The site on this target, an Activator of Hsp90 ATPase homologue 1/2-like C-terminal domain-containing protein, mixes aromatic and methionine side chains with acidic, basic and amide groups. A binder has to cover the greasy surfaces while leaving the polar groups with partners or access to water.

Target sequence: MATSTVTLTMARRFQTTEEKVFAAWTKPELMKKWLFSSEATNQKAVNQPVQGGSWEIIDRRGGTDYRAIGHYIEVSPPHKLVFTFEMPQFNSLEDRITVWISSVENSVEMAFIQEIVVPHEEGWTDEDVKRAGMEFTGQSEEGWDQMFQNLQQLVEQPAGNEME

The starting binder is a helical minibinder of 89 residues: MTRAEELIKYLRGLLEGSAESEEERREGEEFVRELEELFEKHERGGATPEEIREMKRKYRRFRRRNRNKSNFSPIAFYLIQMLLLMMER

Predicted starting complex, target first:
Amino acid sequence: MATSTVTLTMARRFQTTEEKVFAAWTKPELMKKWLFSSEATNQKAVNQPVQGGSWEIIDRRGGTDYRAIGHYIEVSPPHKLVFTFEMPQFNSLEDRITVWISSVENSVEMAFIQEIVVPHEEGWTDEDVKRAGMEFTGQSEEGWDQMFQNLQQLVEQPAGNEME
Amino acid sequence: MTRAEELIKYLRGLLEGSAESEEERREGEEFVRELEELFEKHERGGATPEEIREMKRKYRRFRRRNRNKSNFSPIAFYLIQMLLLMMER
């Protein structure tokens, strides 16, 4: 099956610290609250945030497990993560995600970049490929937007501000 | 079980397990049922291009209504997108 790659770029600003945003991406007890799962539905959250380490989230809904996994290419606390993302029960397509975290005055800016691998169906034209890439990008953006709203609530809540 | 049947099973479980009301549960069940029926028709060569376009419109409306609900995730969007792409053969 032929594939192509499209790039999704998003940016968010949070009223918090770099360390709290980085922790929300890397500590399993925080990850399970927003990343591909929720506190009520998470069945597994494990993470080894070092170059070559792995991560895994399992969310259970309707009696079925939904598994997201990957490994780290680069981990530079608290400013940068580069890791892979796939859902092996669905296919073997592996996306690459880059997260940048930087301070801007009294807030944190997070840049999110996902290189999305788009599978092609046989007989597609160049226009079909382009349309699929736009559709996957739009769908991924909406999903990440929802998860980033949860991330924002997590890192901006008073309890999160007291983790130091 | 075919590839499509397997993906529909995952989608049904996700939507059912994520519903926050009886209305949401029924909406999700109806969406999956209609998608499954169209897919079965497609595999027999009976689905028309217009039926497929209508299903894509139903998906866009369904997505818009559920965009900001906690019951949607990149996993749900990914599954639906994969299924829709499989019908464009």
């Amino acid at each position: 099956m032929a594939t192509s790659t499209v790039t999704l770029t998003m940016a968010r600003r949070f009223q918090t610290t770099e360390e709290k945003v980085f922790a929300a991406w890397t500590k399993p007890e925080l990850m399970k609250k927003w990343l591909f799962s929720s506190e009520a539905t998470n069945q597994k959250a494990v993470n080894q945030p070092v170059q070559g380490g792995s991560w895994e989230i399992i969310d259970r809904r309707g009696g079925t497990d939904y598994r997201a996994i990957g490994h780290y290419i680069e981990v530079s606390p608290p400013h940068k993560l580069v890791f892979t993302f796939e859902m092996p029960q669905f296919n073997s397509l592996e996306d690459r995600i880059t997260v940048w975290i930087s301070s801007v005055e009294n807030s944190v800016e997070m840049a999110f970049i996902q290189e999305i691998v788009v599978p092609h169906e046989e007989g597609w034209t160049d226009e079909d490929v382009k349309r699929a890439g736009m559709e996957f990008t739009g769908q991924s953006e909406e999903g990440w937007d929802q998860m980033f709203q949860n991330l924002q609530q997590l890192v901006e809540q008073p309890a999160g501000n007291e983790m130091e | 079980m075919t590839r499509a049947e397997e993906l529909i099973k995952y989608l049904r479980g996700l939507l059912e397990g994520s519903a926050e009301s009886e209305e949401e549960r029924r909406e999700g069940e109806e969406f999956v049922r209609e998608l499954e029926e169209l897919f079965e028709k497609h595999e027999r060569g009976g689905a028309t291009p217009e039926e497929i376009r209508e299903m894509k419109r139903k998906y866009r409306r369904f997505r818009r209504r559920n965009r900001n609900k906690s019951n949607f995730s990149p996993i749900a969007f990914y599954l639906i997108q994969m299924l829709l792409l499989m019908m464009e053969r």

None of these binders has been made or assayed, so every structure and binding effect is a prediction. Each mutant is compared with the template, the best design so far. Mutations are always in the binder, and the residues they contact are the target's.

## Mutant 1: R3E, L85I

R3, in helix 1, lies against F90 and hydrogen-bonds to its backbone. L85, in helix 4, rests on W124, A132 and F136. The mutant is less likely to bind, by the model, and has no reliable placement. Glutamate cannot donate arginine's hydrogen bond, and isoleucine branches differently, but their effects are not separated here.

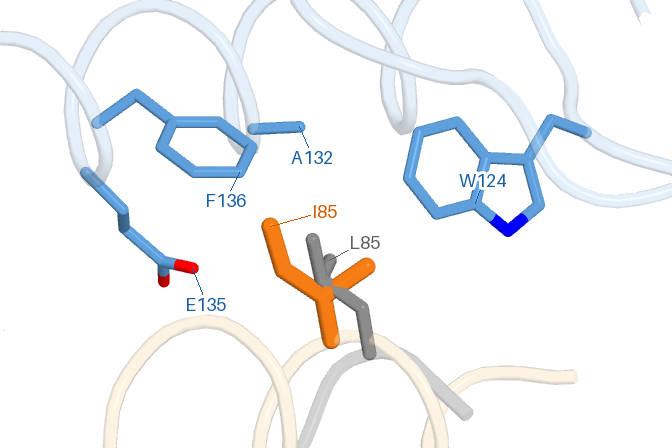
L85I beside target W124, A132, E135 and F136, with the old side chain gray, the new one orange and the target blue. Here and below, any dashes link polar atoms that lie close in one sampled model; a bond that most other predictions lack is treated as absent in the text.

## Mutant 2: Y10R, R89W

Y10, in helix 1, covers T64, Y66, Q89 and F90, while the binder's terminal R89 forms a salt bridge with E121. The pair is computed to be strongly unfavorable. No dependable complex emerges, perhaps because a charge replaces a well-packed ring, the salt bridge goes, or both.

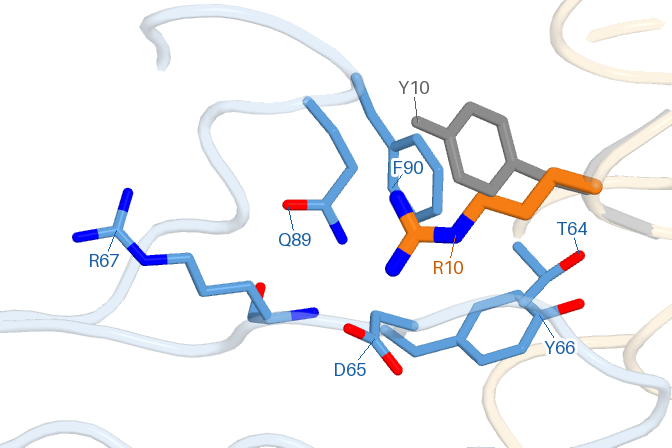
Y10R superposed on the template, near target T64, Y66, Q89 and F90.

## Mutant 3: P74Y, F77Y

In helix 4, P74 touches G143 and M147, and F77 leans on Q139. The model makes this mutant far more likely to bind, and it becomes the template. Y74 reaches F36, F85, M87, S140, G143, W144 and M147, and hydrogen-bonds to Q114 and S140. Y77 only grazes Q139. The mutations are not tried apart, but the contacts suggest that Y74 fills a hydrophobic pocket with polar partners for its hydroxyl.

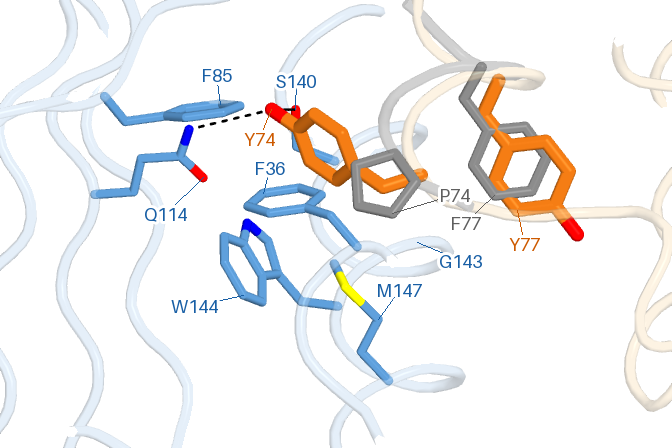
P74Y and F77Y with target F36, F85, Q114, S140, W144 and M147.

## Mutant 4: L14R, Q81R

L14, in helix 1, sits against R61 and Y66. Q81, in helix 4, hydrogen-bonds to E135 and also contacts F136 and Q139. Binding becomes much less likely in the model, which cannot settle on an arrangement. R14 might be repelled by R61, and R81 might be too long for glutamine's place.

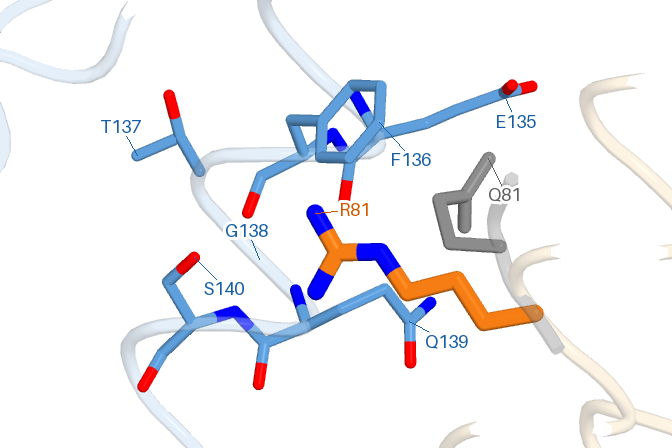
Q81R superposed on the template, near target E135, F136 and Q139.

## Mutant 5: Q81E, R89Q

Q81 has its hydrogen bond to E135, and in this template R89 lies on W124 and bonds to the backbone of G123. These mutations are computed to be highly unfavorable, leaving the complex uncertain. Glutamate keeps glutamine's shape but would put one acid against another, a plausible cause alongside the loss of the arginine.

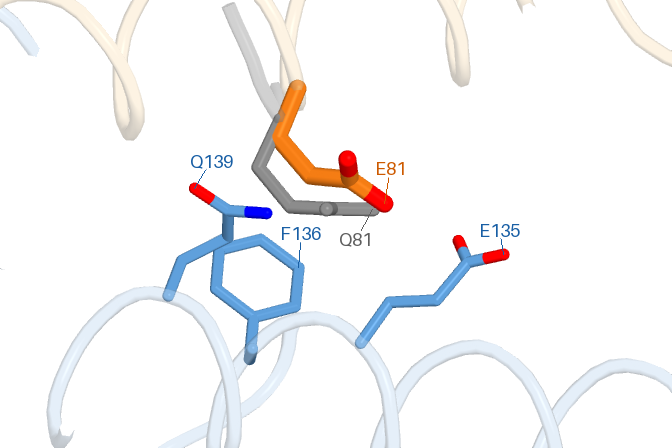
Q81E with target E135, F136 and Q139.

## Mutant 6: R3F, Q81R

R3 now only brushes F90 and E121, while Q81 fits among E135, F136 and Q139. By the model, this mutant is far less likely to bind. It docks elsewhere, with F3 on H79, W100 and S102, and R81 paired with E109. These contacts probably reflect loss of the original fit more than a useful second site.

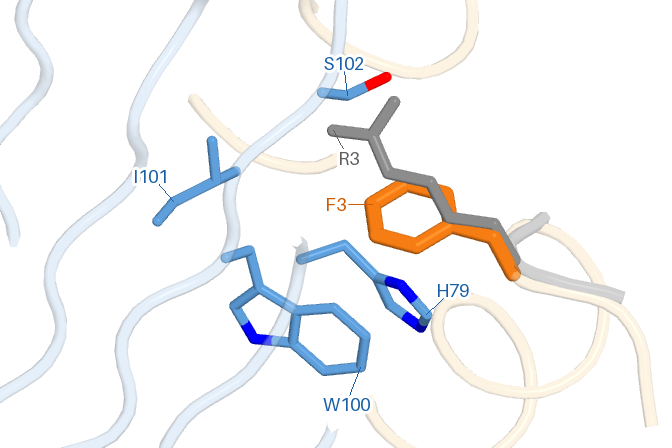
R3F with target H79, W100, I101 and S102, the two binders superposed.

## Mutant 7: G13A, L14F

In helix 1, G13 skims R61, G62 and Y66, and L14 lies against R61 and Y66. The combination is computed to be favorable and is carried forward. F14 keeps leucine's partners, A13 remains marginal, and binder M82 gains contact with F90. The contacts explain little, though alanine may steady the helix and a ring may suit the flat faces of arginine and tyrosine.

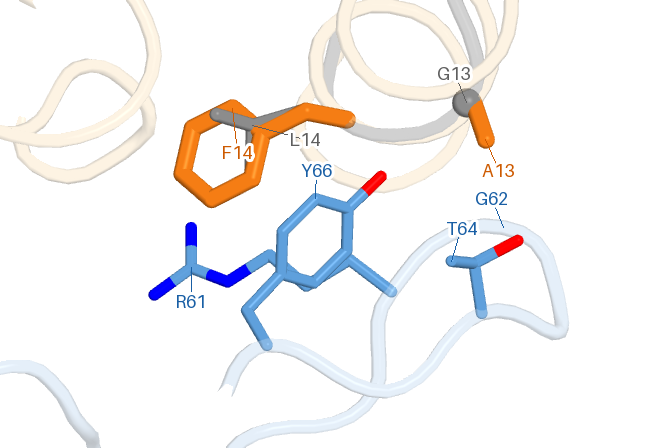
L14F and G13A with target R61, G62, T64 and Y66.

## Mutant 8: R67M, Q81P

The binder's R67, in helix 3, makes a backbone hydrogen bond with Q146, and Q81 still engages E135, F136 and Q139. The modelled likelihood of binding falls sharply. M67 finds no lasting partner and P81 keeps only Q139. Binder K56 loses its salt bridge with E135, and Y74 loses W144. Proline may distort helix 4 as well as removing the amide.

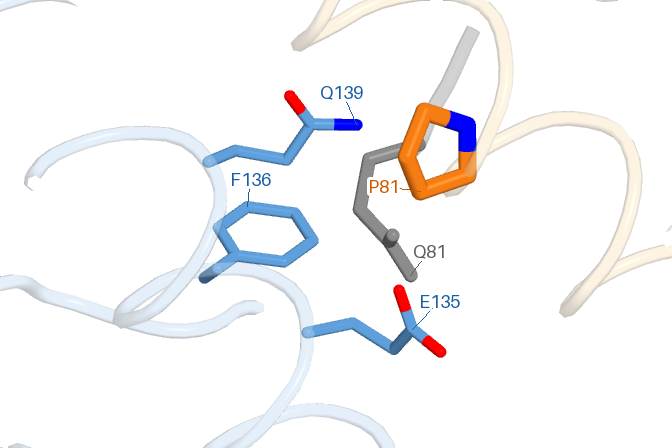
Q81P with target E135, F136 and Q139.

## Mutant 9: F14E, R89M

F14 covers R61 and Y66, and R89 touches E121. The calculation finds this pair very unfavorable and yields no trustworthy complex. Although glutamate could in principle pair with R61, it would give up the ring's packing. R89M may contribute too.

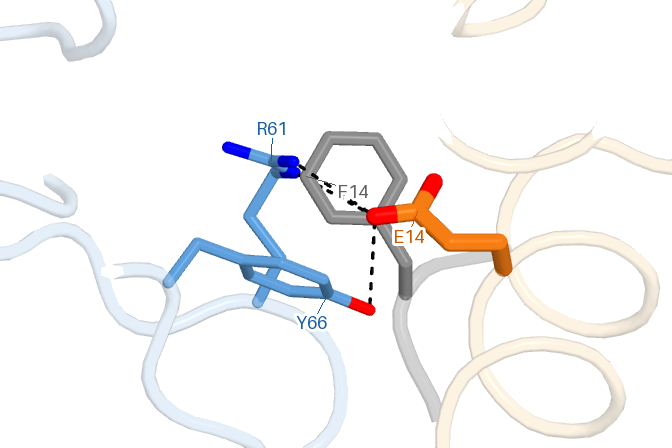
F14E with target R61 and Y66.

## Mutant 10: L7E, R63E

L7, in helix 1, rests on F90. R63, in helix 3, touches Q139 and forms a salt bridge with E142. The model rates the mutant less likely to bind. E7 hardly reaches F90, binder I75 and M82 lose that ring, and E63 sits close to the like charge of E142. Poorer packing and repulsion probably both count.

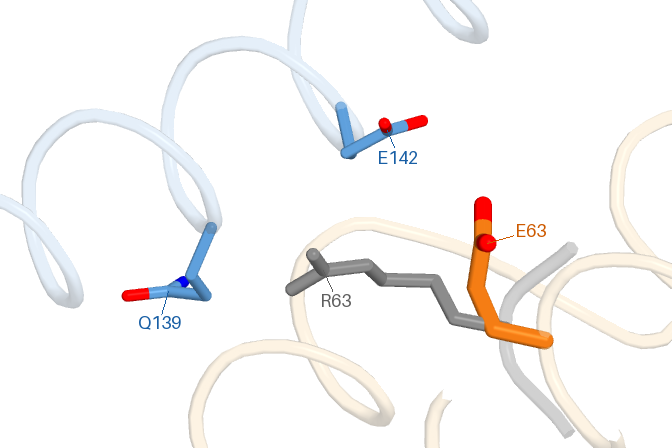
R63E with target Q139 and E142.

## Mutant 11: Y78W, L85I

In helix 4, Y78 contacts M87, F90 and F136 and hydrogen-bonds to N91, while L85 meets W124, A132 and F136. The computed effect is neutral, so the template stays. W78 keeps the packing but not the bond to N91, and I85 retains W124 and F136. Both places seem to accept similar hydrophobic groups, which casts suspicion on R3E in mutant 1.

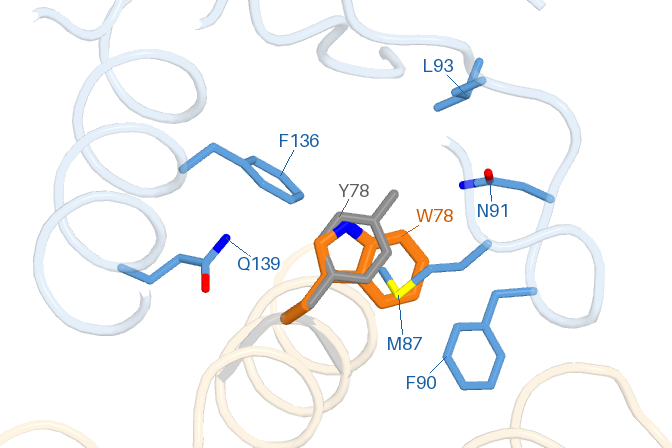
Y78W with target M87, F90, N91, L93, F136 and Q139.

## Mutant 12: M82L, L85H

M82, in helix 4, touches F90, and L85 lies on W124, A132 and F136. This mutant is about as likely to bind as the template, by the model, and is not kept. L82 contacts F136 instead. H85 retains W124 and F136 and adds a hydrogen bond to the backbone of P119, which may just offset the cost of burying a polar ring.

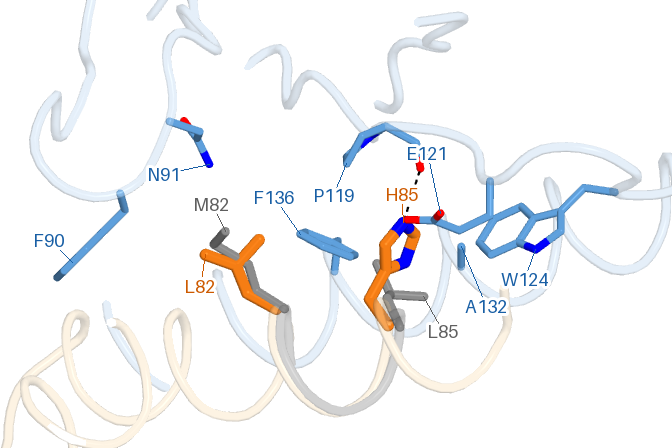
L85H and M82L with target F90, P119, W124, A132 and F136.

## Mutant 13: F14E, G17E

F14 lies on R61 and Y66, and G17, a turn further along helix 1, is barely within reach of R61 and G62. Together the mutations are computed to be strongly unfavorable, with no clear docking. Every mutant with a charge at 14 fares badly, suggesting a need for nonpolar packing, although each carries a second mutation.

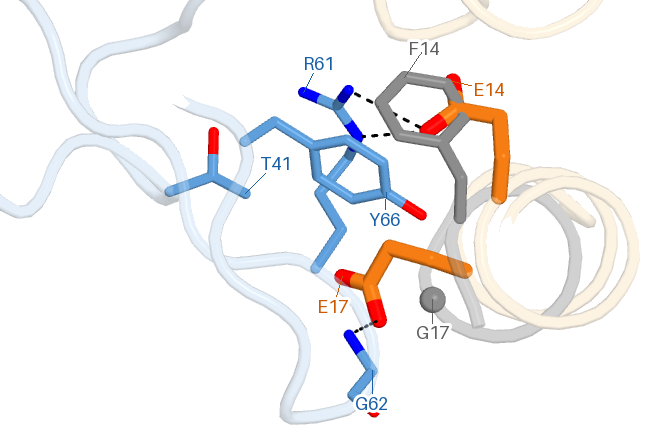
F14E and G17E with target T41, R61, G62 and Y66.

## Mutant 14: F72P, E88S

F72, in the loop before helix 4, grazes Q146. E88, near the C-terminus, contacts W124 and pairs with R131, but lies close to the acidic E135. Binding is more likely, by the model, and this becomes the template. P72 nestles against F36, S37 and M147 and makes a backbone hydrogen bond with R61. Binder S70 and S73 gain bonds to N150 and Q146, respectively. Proline may organize the loop, while S88 stays on W124 and sheds a repulsion along with the salt bridge.

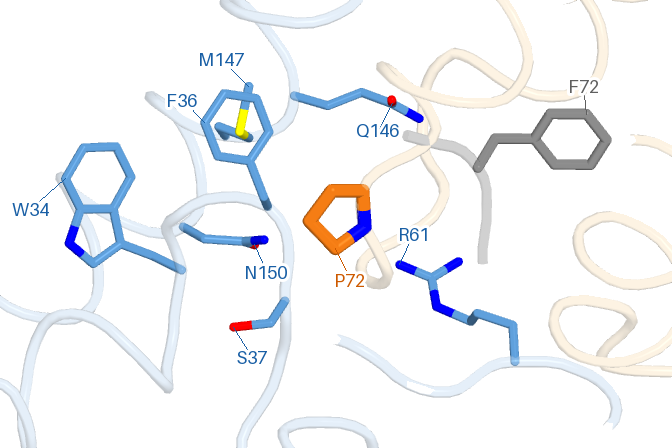
F72P with target F36, S37, R61, Q146, M147 and N150, the two binders superposed.

## Mutant 15: K69E, Y74I

K69, in the same loop, lightly touches Q146. Y74 sits among F36, F85, S140, G143, W144 and M147 and hydrogen-bonds to Q114. The change is computed to be very unfavorable. E69 only brushes N150, and I74 loses F85, S140 and Q114. Isoleucine is probably too short for the pocket and lacks the hydroxyl, though K69E may share the blame.

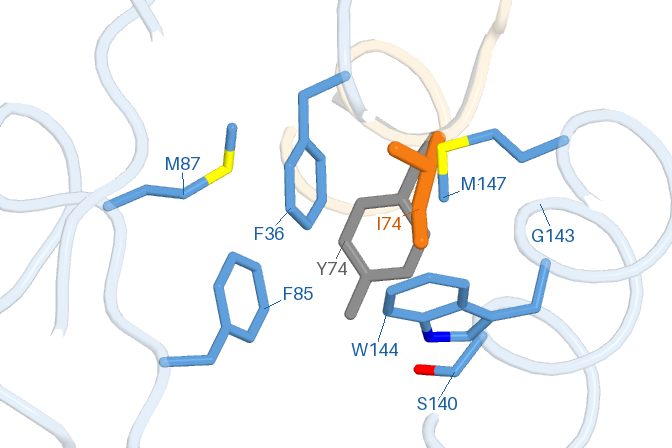
Y74I with target F36, F85, M87, S140, G143, W144 and M147.

## The final design

The best design is mutant 14, carrying G13A, L14F, F72P, P74Y, F77Y and E88S: MTRAEELIKYLRAFLEGSAESEEERREGEEFVRELEELFEKHERGGATPEEIREMKRKYRRFRRRNRNKSNPSYIAYYLIQMLLLMMSR

Its interface is confidently predicted, and by the model it is far more likely to bind than the start.

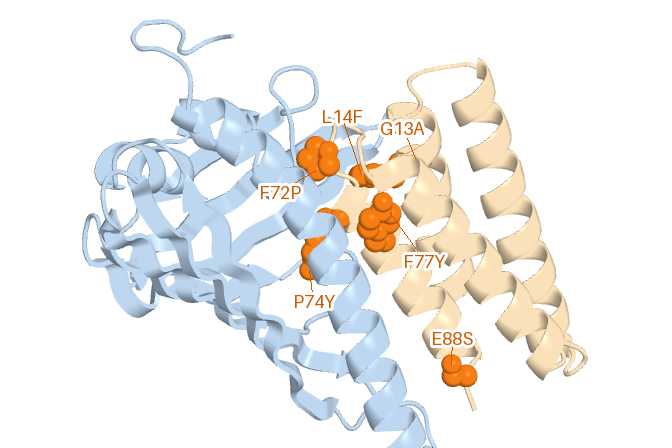
The final complex, with the target pale blue, the binder pale orange and the mutated side chains as orange spheres.

## What this target wants

The predictions favor an interface built on binder helix 4. Tyrosine at 74 fills the pocket around target F36, F85 and W144 and bonds to Q114. An aromatic at 78 covers M87, F90 and F136, glutamine at 81 partners E135, and position 85 accepts leucine, isoleucine or histidine against W124.

From helix 1, they favor L7 on target F90 and the rings of Y10 and F14 on target Y66. Binder K56 and R63 complement the target's E135 and E142, and proline at 72 appears to seat the loop.

The predictions argue against charges at binder positions 7, 10 and 14, an acid at 63, a short side chain at 74, and arginine, glutamate or proline at 81. All mutations come in pairs, so each single-position preference remains an inference.